The target is an RNase H type-1 domain-containing protein from Coptis chinensis.

Target sequence: MQMVPSPSPGYMKANCDESKKGNPGPFGIGATFRDDERRIRLVMEKKIGVNTNYLAEVLAILEALEVALEREWVNILIESDSSAAIKVFGTGKLPWWLTQSWENIKGKVVNCIFTTTWREANFSTDLAANKATTMPSTQTYLFEGRPAWIFKWESPHLAYF

Starting minibinder sequence: NKEEELRRLKLEYAMALSAYSVVKEIYMEDKGEMSEREAEDHLRVLREISENMRRILRQIREVLEA

A model of the two together, with the target as the first chain:
Amino acid sequence: MQMVPSPSPGYMKANCDESKKGNPGPFGIGATFRDDERRIRLVMEKKIGVNTNYLAEVLAILEALEVALEREWVNILIESDSSAAIKVFGTGKLPWWLTQSWENIKGKVVNCIFTTTWREANFSTDLAANKATTMPSTQTYLFEGRPAWIFKWESPHLAYF
Amino acid sequence: NKEEELRRLKLEYAMALSAYSVVKEIYMEDKGEMSEREAEDHLRVLREISENMRRILRQIREVLEA
Repeated sequence: MQMVPSPSPGYMKANCDESKKGNPGPFGIGATFRDDERRIRLVMEKKIGVNTNYLAEVLAILEALEVALEREWVNILIESDSSAAIKVFGTGKLPWWLTQSWENIKGKVVNCIFTTTWREANFSTDLAANKATTMPSTQTYLFEGRPAWIFKWESPHLAYF
Repeated sequence: NKEEELRRLKLEYAMALSAYSVVKEIYMEDKGEMSEREAEDHLRVLREISENMRRILRQIREVLEA
């Protein structure tokens, strides 16, 4: 069963992922935001430099939270296929250069839930992260609603796994 | 320049070491409660960061020998 579950009522769900192009190579990070009716509201893409998978996933989560807060989505469910990254946020023990960003987010979010998910349930976000690795700049790109390039993943989701 | 490159690499190493220490602490404290998947993920992450730290040390050595 590979359906993307609906978020809890009143929550925005952000699926986060990272991808790299080459080895070594630049990482891309991405997040897909779905409302409680499973509609895609926003897709985030950002190219980041050479990194580790772990740090890229931690950054994907932090950036998704910052984007959510800019949209006033203060009740957030974060899903990631990295249990190590999820655990870092659950414990609040972050690498020192990230602690200020996390403290700022904690001061603004009302409810935040961190969960792990299976990689197969994160395909749309994987596409976003992979696309980000080829972007011409490192700025954050935001796509309102459903971009055309992920349409087939939503309509026949049982088939694309 | 050589000195600026060394400073950048040393900072990069310190950042990687901080990430390694955080993940190791969590793993050592929680491994008895982790699923096999969670434990394997944490160990993979530790190996990944360790490999990156070794890469940075090699780059530092290359700058010093240039």

Nothing here is measured: structures and effects on binding are all computational predictions.

## Variant 1: Met15 and Glu38

The binder receives phenylalanine in place of Met15, which lies against the target's Trp96 and Trp97, and isoleucine in place of Glu38, which touches target Ser83. The modelled interface deteriorates, so the starting design remains the reference, the best design so far. No reliable binding arrangement emerges, and neither substitution can be singled out.

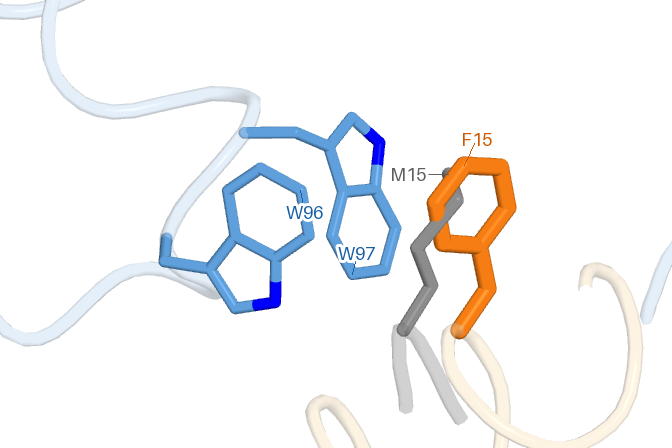
Phenylalanine in place of Met15 near Trp96 and Trp97, with the old side chain gray, the new one orange and target residues blue. These views use one predicted model apiece and draw its polar contacts as dashes; only those that persist from model to model count as bonds in the text.

## Variant 2: Asp30 and Asn52

Glutamate goes in place of Asp30, which forms a salt bridge with target Lys87, and phenylalanine in place of Asn52, which touches target Thr52. This variant is predicted to bind more tightly and becomes the reference. Glu30 keeps the salt bridge, while Phe52 spreads across the target's Val50, Asn51 and Thr52. Broader coverage of that loop may help, though the substitutions are not tested separately.

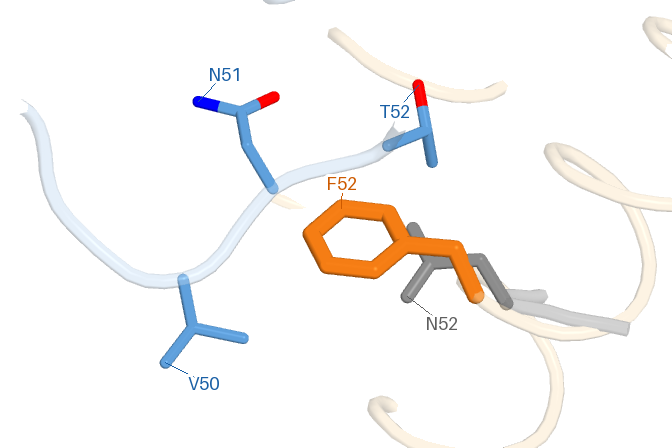
Phenylalanine in place of Asn52, with target Val50, Asn51 and Thr52.

## Variant 3: Val22

Aspartate in place of Val22 changes a first-helix residue that nestles against the target's Lys93, Leu94 and Pro95. The modelled interface deteriorates sharply. Asp22 only grazes this loop, and the binder's Met15 and Ser18 also lose contacts. A charged group probably cannot replace valine's nonpolar fit, even with a lysine nearby.

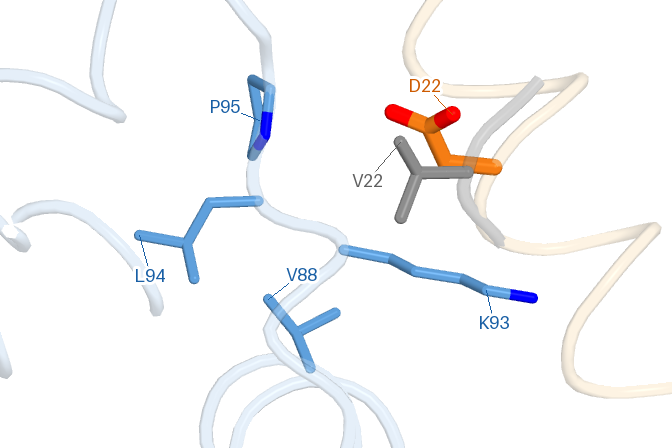
Aspartate in place of Val22, with target Val88, Lys93, Leu94 and Pro95.

## Variant 4: Ala14 and Glu38

Serine in place of Ala14 is paired with aspartate in place of Glu38; the old residues merely brush target Trp96 and Ser83, respectively. Predicted binding is essentially unchanged, and the reference stays. Ser14 remains peripheral, while Asp38 forms a hydrogen bond to Ser83. That bond may do little more than replace one to water.

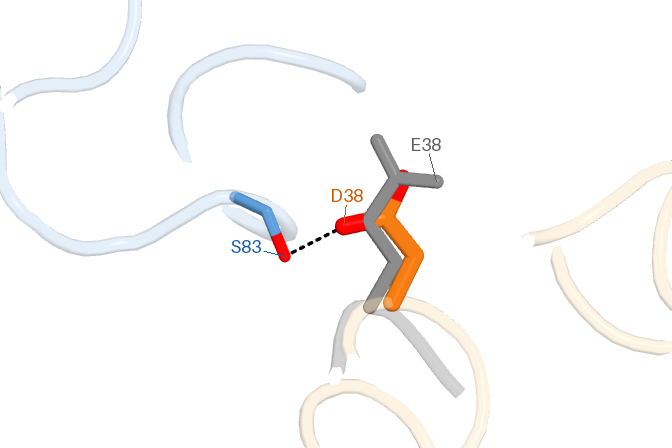
Aspartate in place of Glu38, with target Ser83.

## Variant 5: Met15 and Asp41

This variant has leucine in place of Met15, next to the target's Trp96 and Trp97, and asparagine in place of Asp41, which forms hydrogen bonds with target Ser83 and Ala84. It is predicted to bind much more weakly. Leu15 keeps methionine's contacts, but Asn41 loses the bond to the Ser83 backbone, and binder Ser18 and Ala19 slip off target Pro95. Leucine's branching or the lost charge could be responsible.

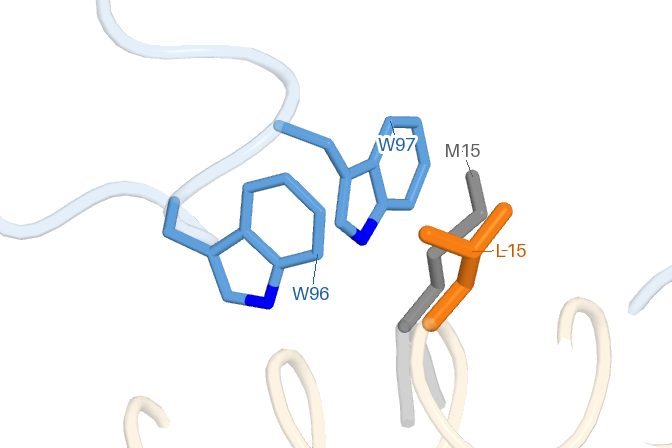
Leucine in place of Met15, with target Trp96 and Trp97.

## Variant 6: Val23 and His42

Alanine comes in place of Val23, which touches target Tyr54, and tyrosine in place of His42, which rests on target Ala84 and Lys87. The modelled interface improves, and both substitutions enter the reference. Ala23 scarcely reaches Tyr54, Tyr42 keeps histidine's partners, and binder Arg55 now meets target Pro24. The larger ring may cover its helical patch better, or alanine may let the binder settle closer.

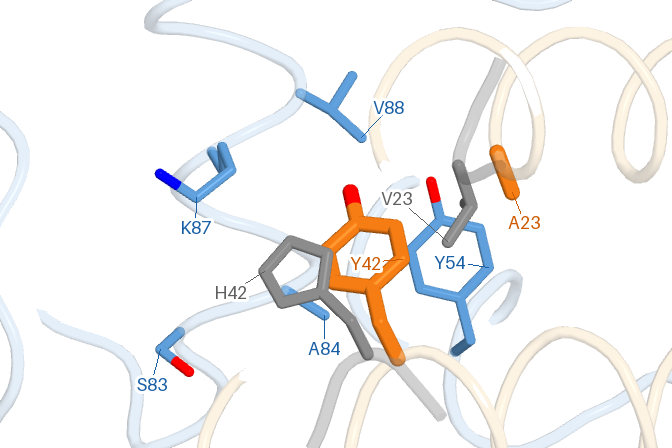
Tyrosine in place of His42 and alanine in place of Val23, with target Tyr54, Ser83, Ala84, Lys87 and Val88.

## Variant 7: Glu25

Aspartate in place of Glu25 shortens a side chain that lies along target Lys93 and forms a salt bridge with it. The modelled interface holds about level, and the reference is retained. Asp25 makes no lasting contact with the target, which suggests that this salt bridge contributes little.

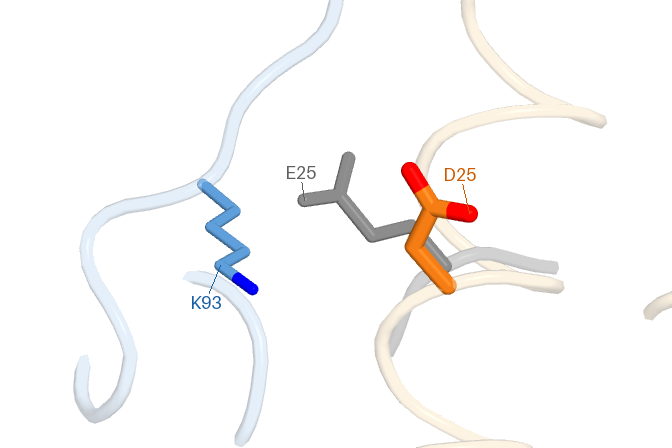
Aspartate in place of Glu25, with target Lys93.

## Variant 8: Glu29 and Glu48

The substitutions are tryptophan in place of Glu29, another salt-bridge partner of target Lys93, and glutamine in place of Glu48, which skims the target's Thr52, Asn53 and Tyr54. Predicted binding hardly changes, and neither is kept. The binder docks differently, with Trp29 lacking a stable partner and Gln48 faintly touching target Lys87 and Thr91. The result therefore says little about either position in the original arrangement.

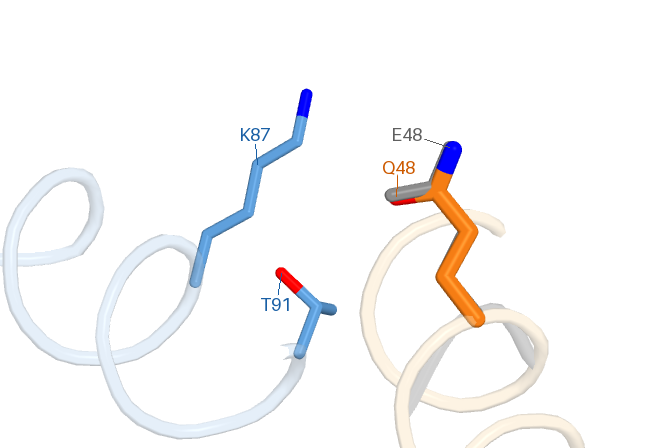
Glutamine in place of Glu48, with target Lys87 and Thr91 and the old binder superimposed on the new pose.

## Variant 9: Met15 and Phe52

Here the binder carries aspartate in place of Met15, beside target Trp96 and Trp97, and serine in place of Phe52, which covers target Val50, Asn51 and Thr52. The modelled interface deteriorates severely, and the binder cannot be placed with confidence. Both substitutions strip away nonpolar surface, a plausible cause, but their shares are unknown.

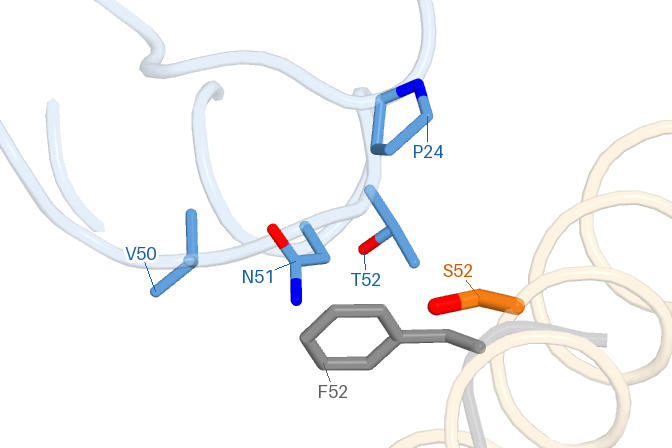
Serine in place of Phe52, with target Pro24, Val50, Asn51 and Thr52.

## Variant 10: Ile26

Serine in place of Ile26 alters a residue seated among the target's Lys87, Val88, Thr91 and Lys93. The variant is predicted to bind more weakly. Ser26 holds no consistent contact, and binder Glu25 no longer lies along Lys93. This site seems to need nonpolar bulk to meet the valine and the lysines' hydrocarbon stems.

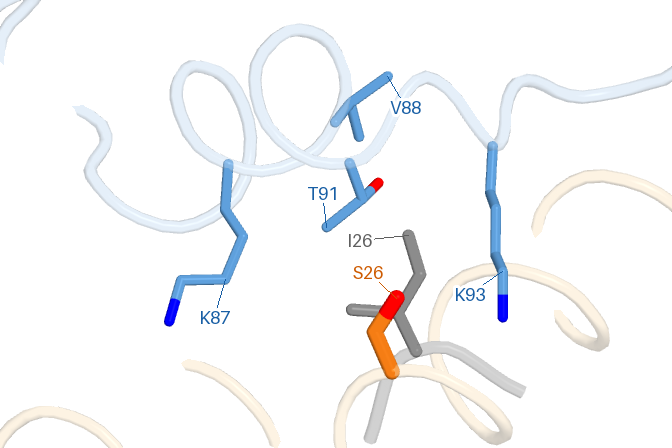
Serine in place of Ile26, with target Lys87, Val88, Thr91 and Lys93.

## Variant 11: Met15

The only substitution is valine in place of Met15, which contacts target Trp96 and Trp97 and makes a backbone hydrogen bond to the latter. Much weaker binding is predicted, with no dependable docked structure. Hydrophobicity alone appears insufficient: valine is short, branched and less suited to a helix than methionine.

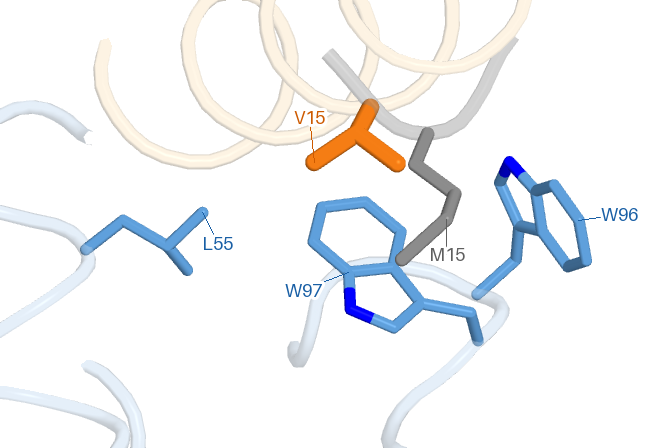
Valine in place of Met15, with target Leu55, Trp96 and Trp97.

## Variant 12: Ile26 and Glu30

Glutamine in place of Ile26, which touches target Lys87, Val88, Thr91 and Lys93, accompanies aspartate in place of Glu30, now only loosely near Lys87 and Thr91. The modelled interface deteriorates. Gln26 retains only Lys87, while Asp30 forms a salt bridge to that lysine. As with serine, a polar residue at 26 probably costs packing, and the salt bridge does not make up the loss.

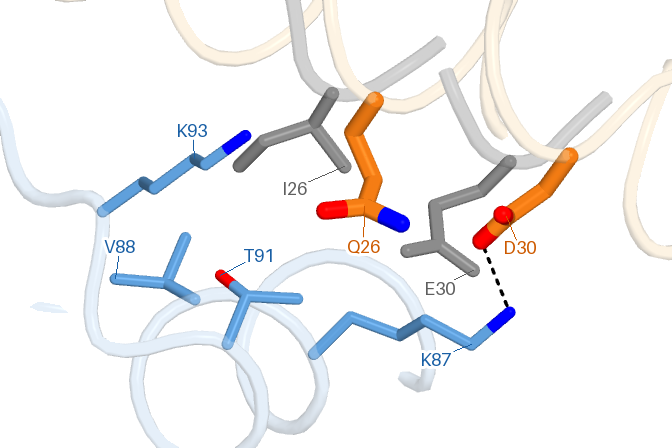
Glutamine in place of Ile26 and aspartate in place of Glu30, with target Lys87, Val88, Thr91 and Lys93.

## Variant 13: Ala19

Glutamine in place of Ala19 lengthens a side chain that touches target Leu55 and Pro95. The variant is predicted to bind more tightly and takes over as the reference. Gln19 forms hydrogen bonds with the target's Asn51 and Thr52 and lies against Tyr54, Leu55 and Trp97. It likely fills spare room while finding partners for its amide, outweighing binder Met15's lost Trp96 contact and backbone bond to Trp97.

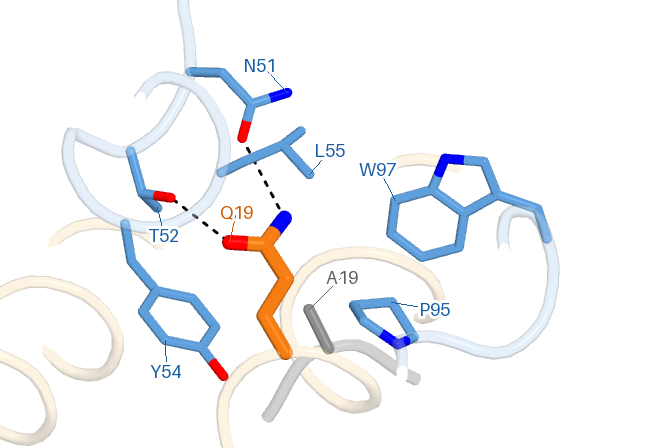
Glutamine in place of Ala19, with target Asn51, Thr52, Tyr54, Leu55, Pro95 and Trp97.

## Variant 14: Met15

Tryptophan in place of Met15 enlarges a residue whose remaining partner is target Trp97. The modelled interface deteriorates greatly, and the binder's position becomes uncertain. The rigid double ring may not fit where a slender, flexible chain does.

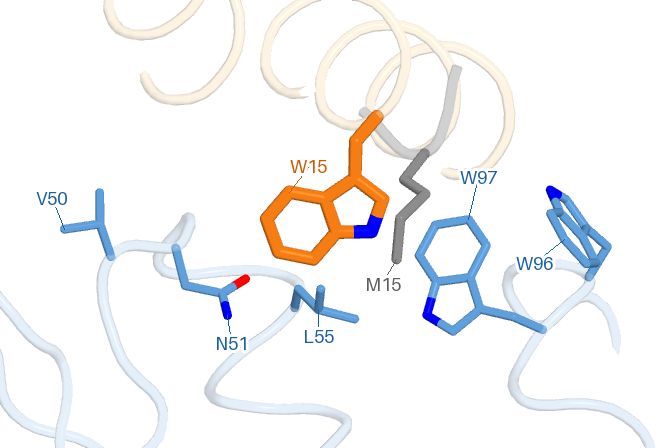
Tryptophan in place of Met15, with target Val50, Asn51, Leu55, Trp96 and Trp97.

## Variant 15: Glu25 and Glu38

Glutamine goes in place of Glu25 and leucine in place of Glu38, whose salt bridges in the reference are with target Lys93 and Lys87, respectively. Weaker binding is predicted. Gln25 still touches Lys93 and Leu38 meets target Ser83 and Ala84, but both bridges vanish, as does binder Gln19's bond to target Asn51. Since losing the bridge at 25 was tolerated earlier, position 38 or the combined loss of charge is the likelier cause.

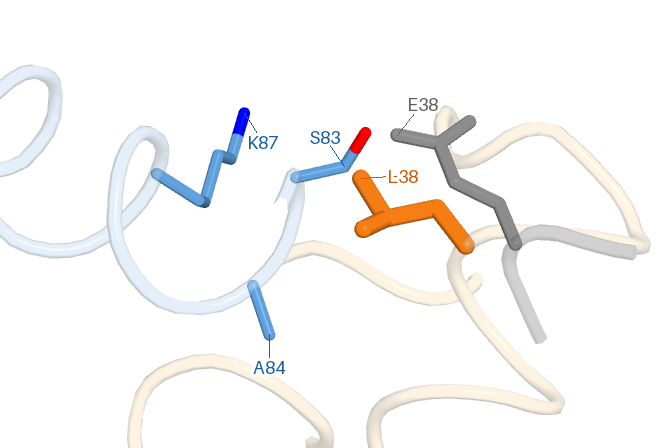
Leucine in place of Glu38, with target Ser83, Ala84 and Lys87.

## Variant 16: Met15 and Arg55

Leucine in place of Met15, against target Trp97, comes with histidine in place of Arg55, which just brushes target Pro24. This variant is predicted to bind far more weakly. Leu15 touches both target tryptophans and His55 rests on Pro24, but binder Ser18 loses its hold on target Pro95 and Trp96. Ser18 also shifts in the earlier leucine variant, hinting that branching at 15 disturbs this neighbor, though leucine is never tested alone.

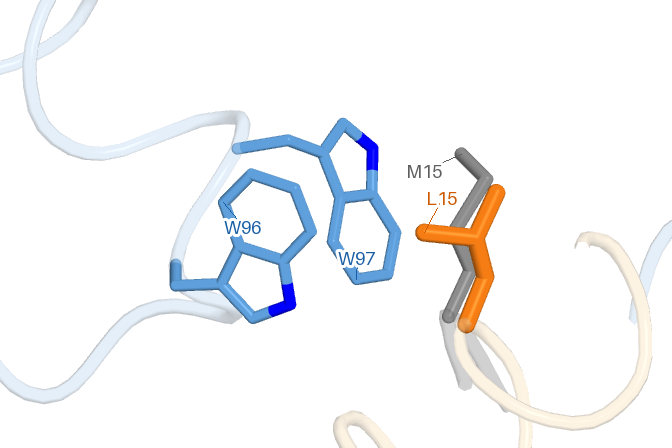
Leucine in place of Met15, with target Trp96 and Trp97.

## The resulting design

Variant 13 is the best overall, combining Gln19, Ala23, Glu30, Tyr42 and Phe52. It has a confidently modelled interface and is predicted to bind much more tightly than the starting design.

Final sequence: NKEEELRRLKLEYAMALSQYSVAKEIYMEEKGEMSEREAEDYLRVLREISEFMRRILRQIREVLEA

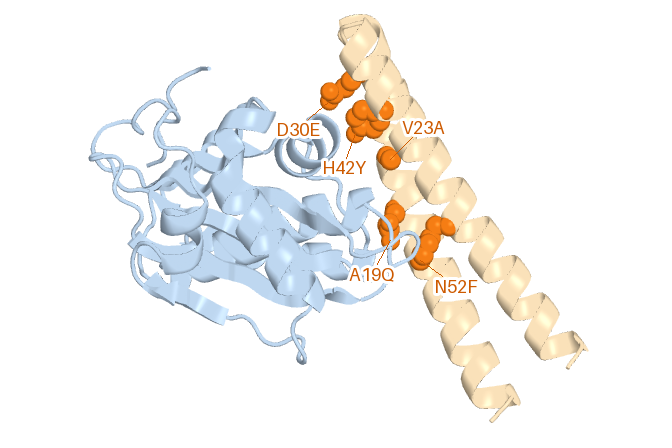
The final complex, with the target pale blue, the binder pale orange and side chains that differ from the start as orange spheres.

## What the target wants

The predictions favor a closely fitted first helix. On the binder, that means methionine at 15 against target Trp97, Ser18 bonded to the target's Trp96 backbone, and glutamine at 19 reaching target Asn51 and Thr52. Nonpolar Val22 and Ile26 suit the target surface from Lys87 to Pro95.

On the second helix, they favor aromatics at 42, over target Ala84 and Lys87, and at 52, over target Asn51 and Thr52, although each arrives with a companion substitution. Acidic binder residues near the target's Lys87 and Lys93 seem worth keeping as a group, even if a single salt bridge can be spared.

The predictions argue against a charge at 22, polar residues at 26 and replacing Met15, since every variant that changes it fares worse, even when its own contacts survive.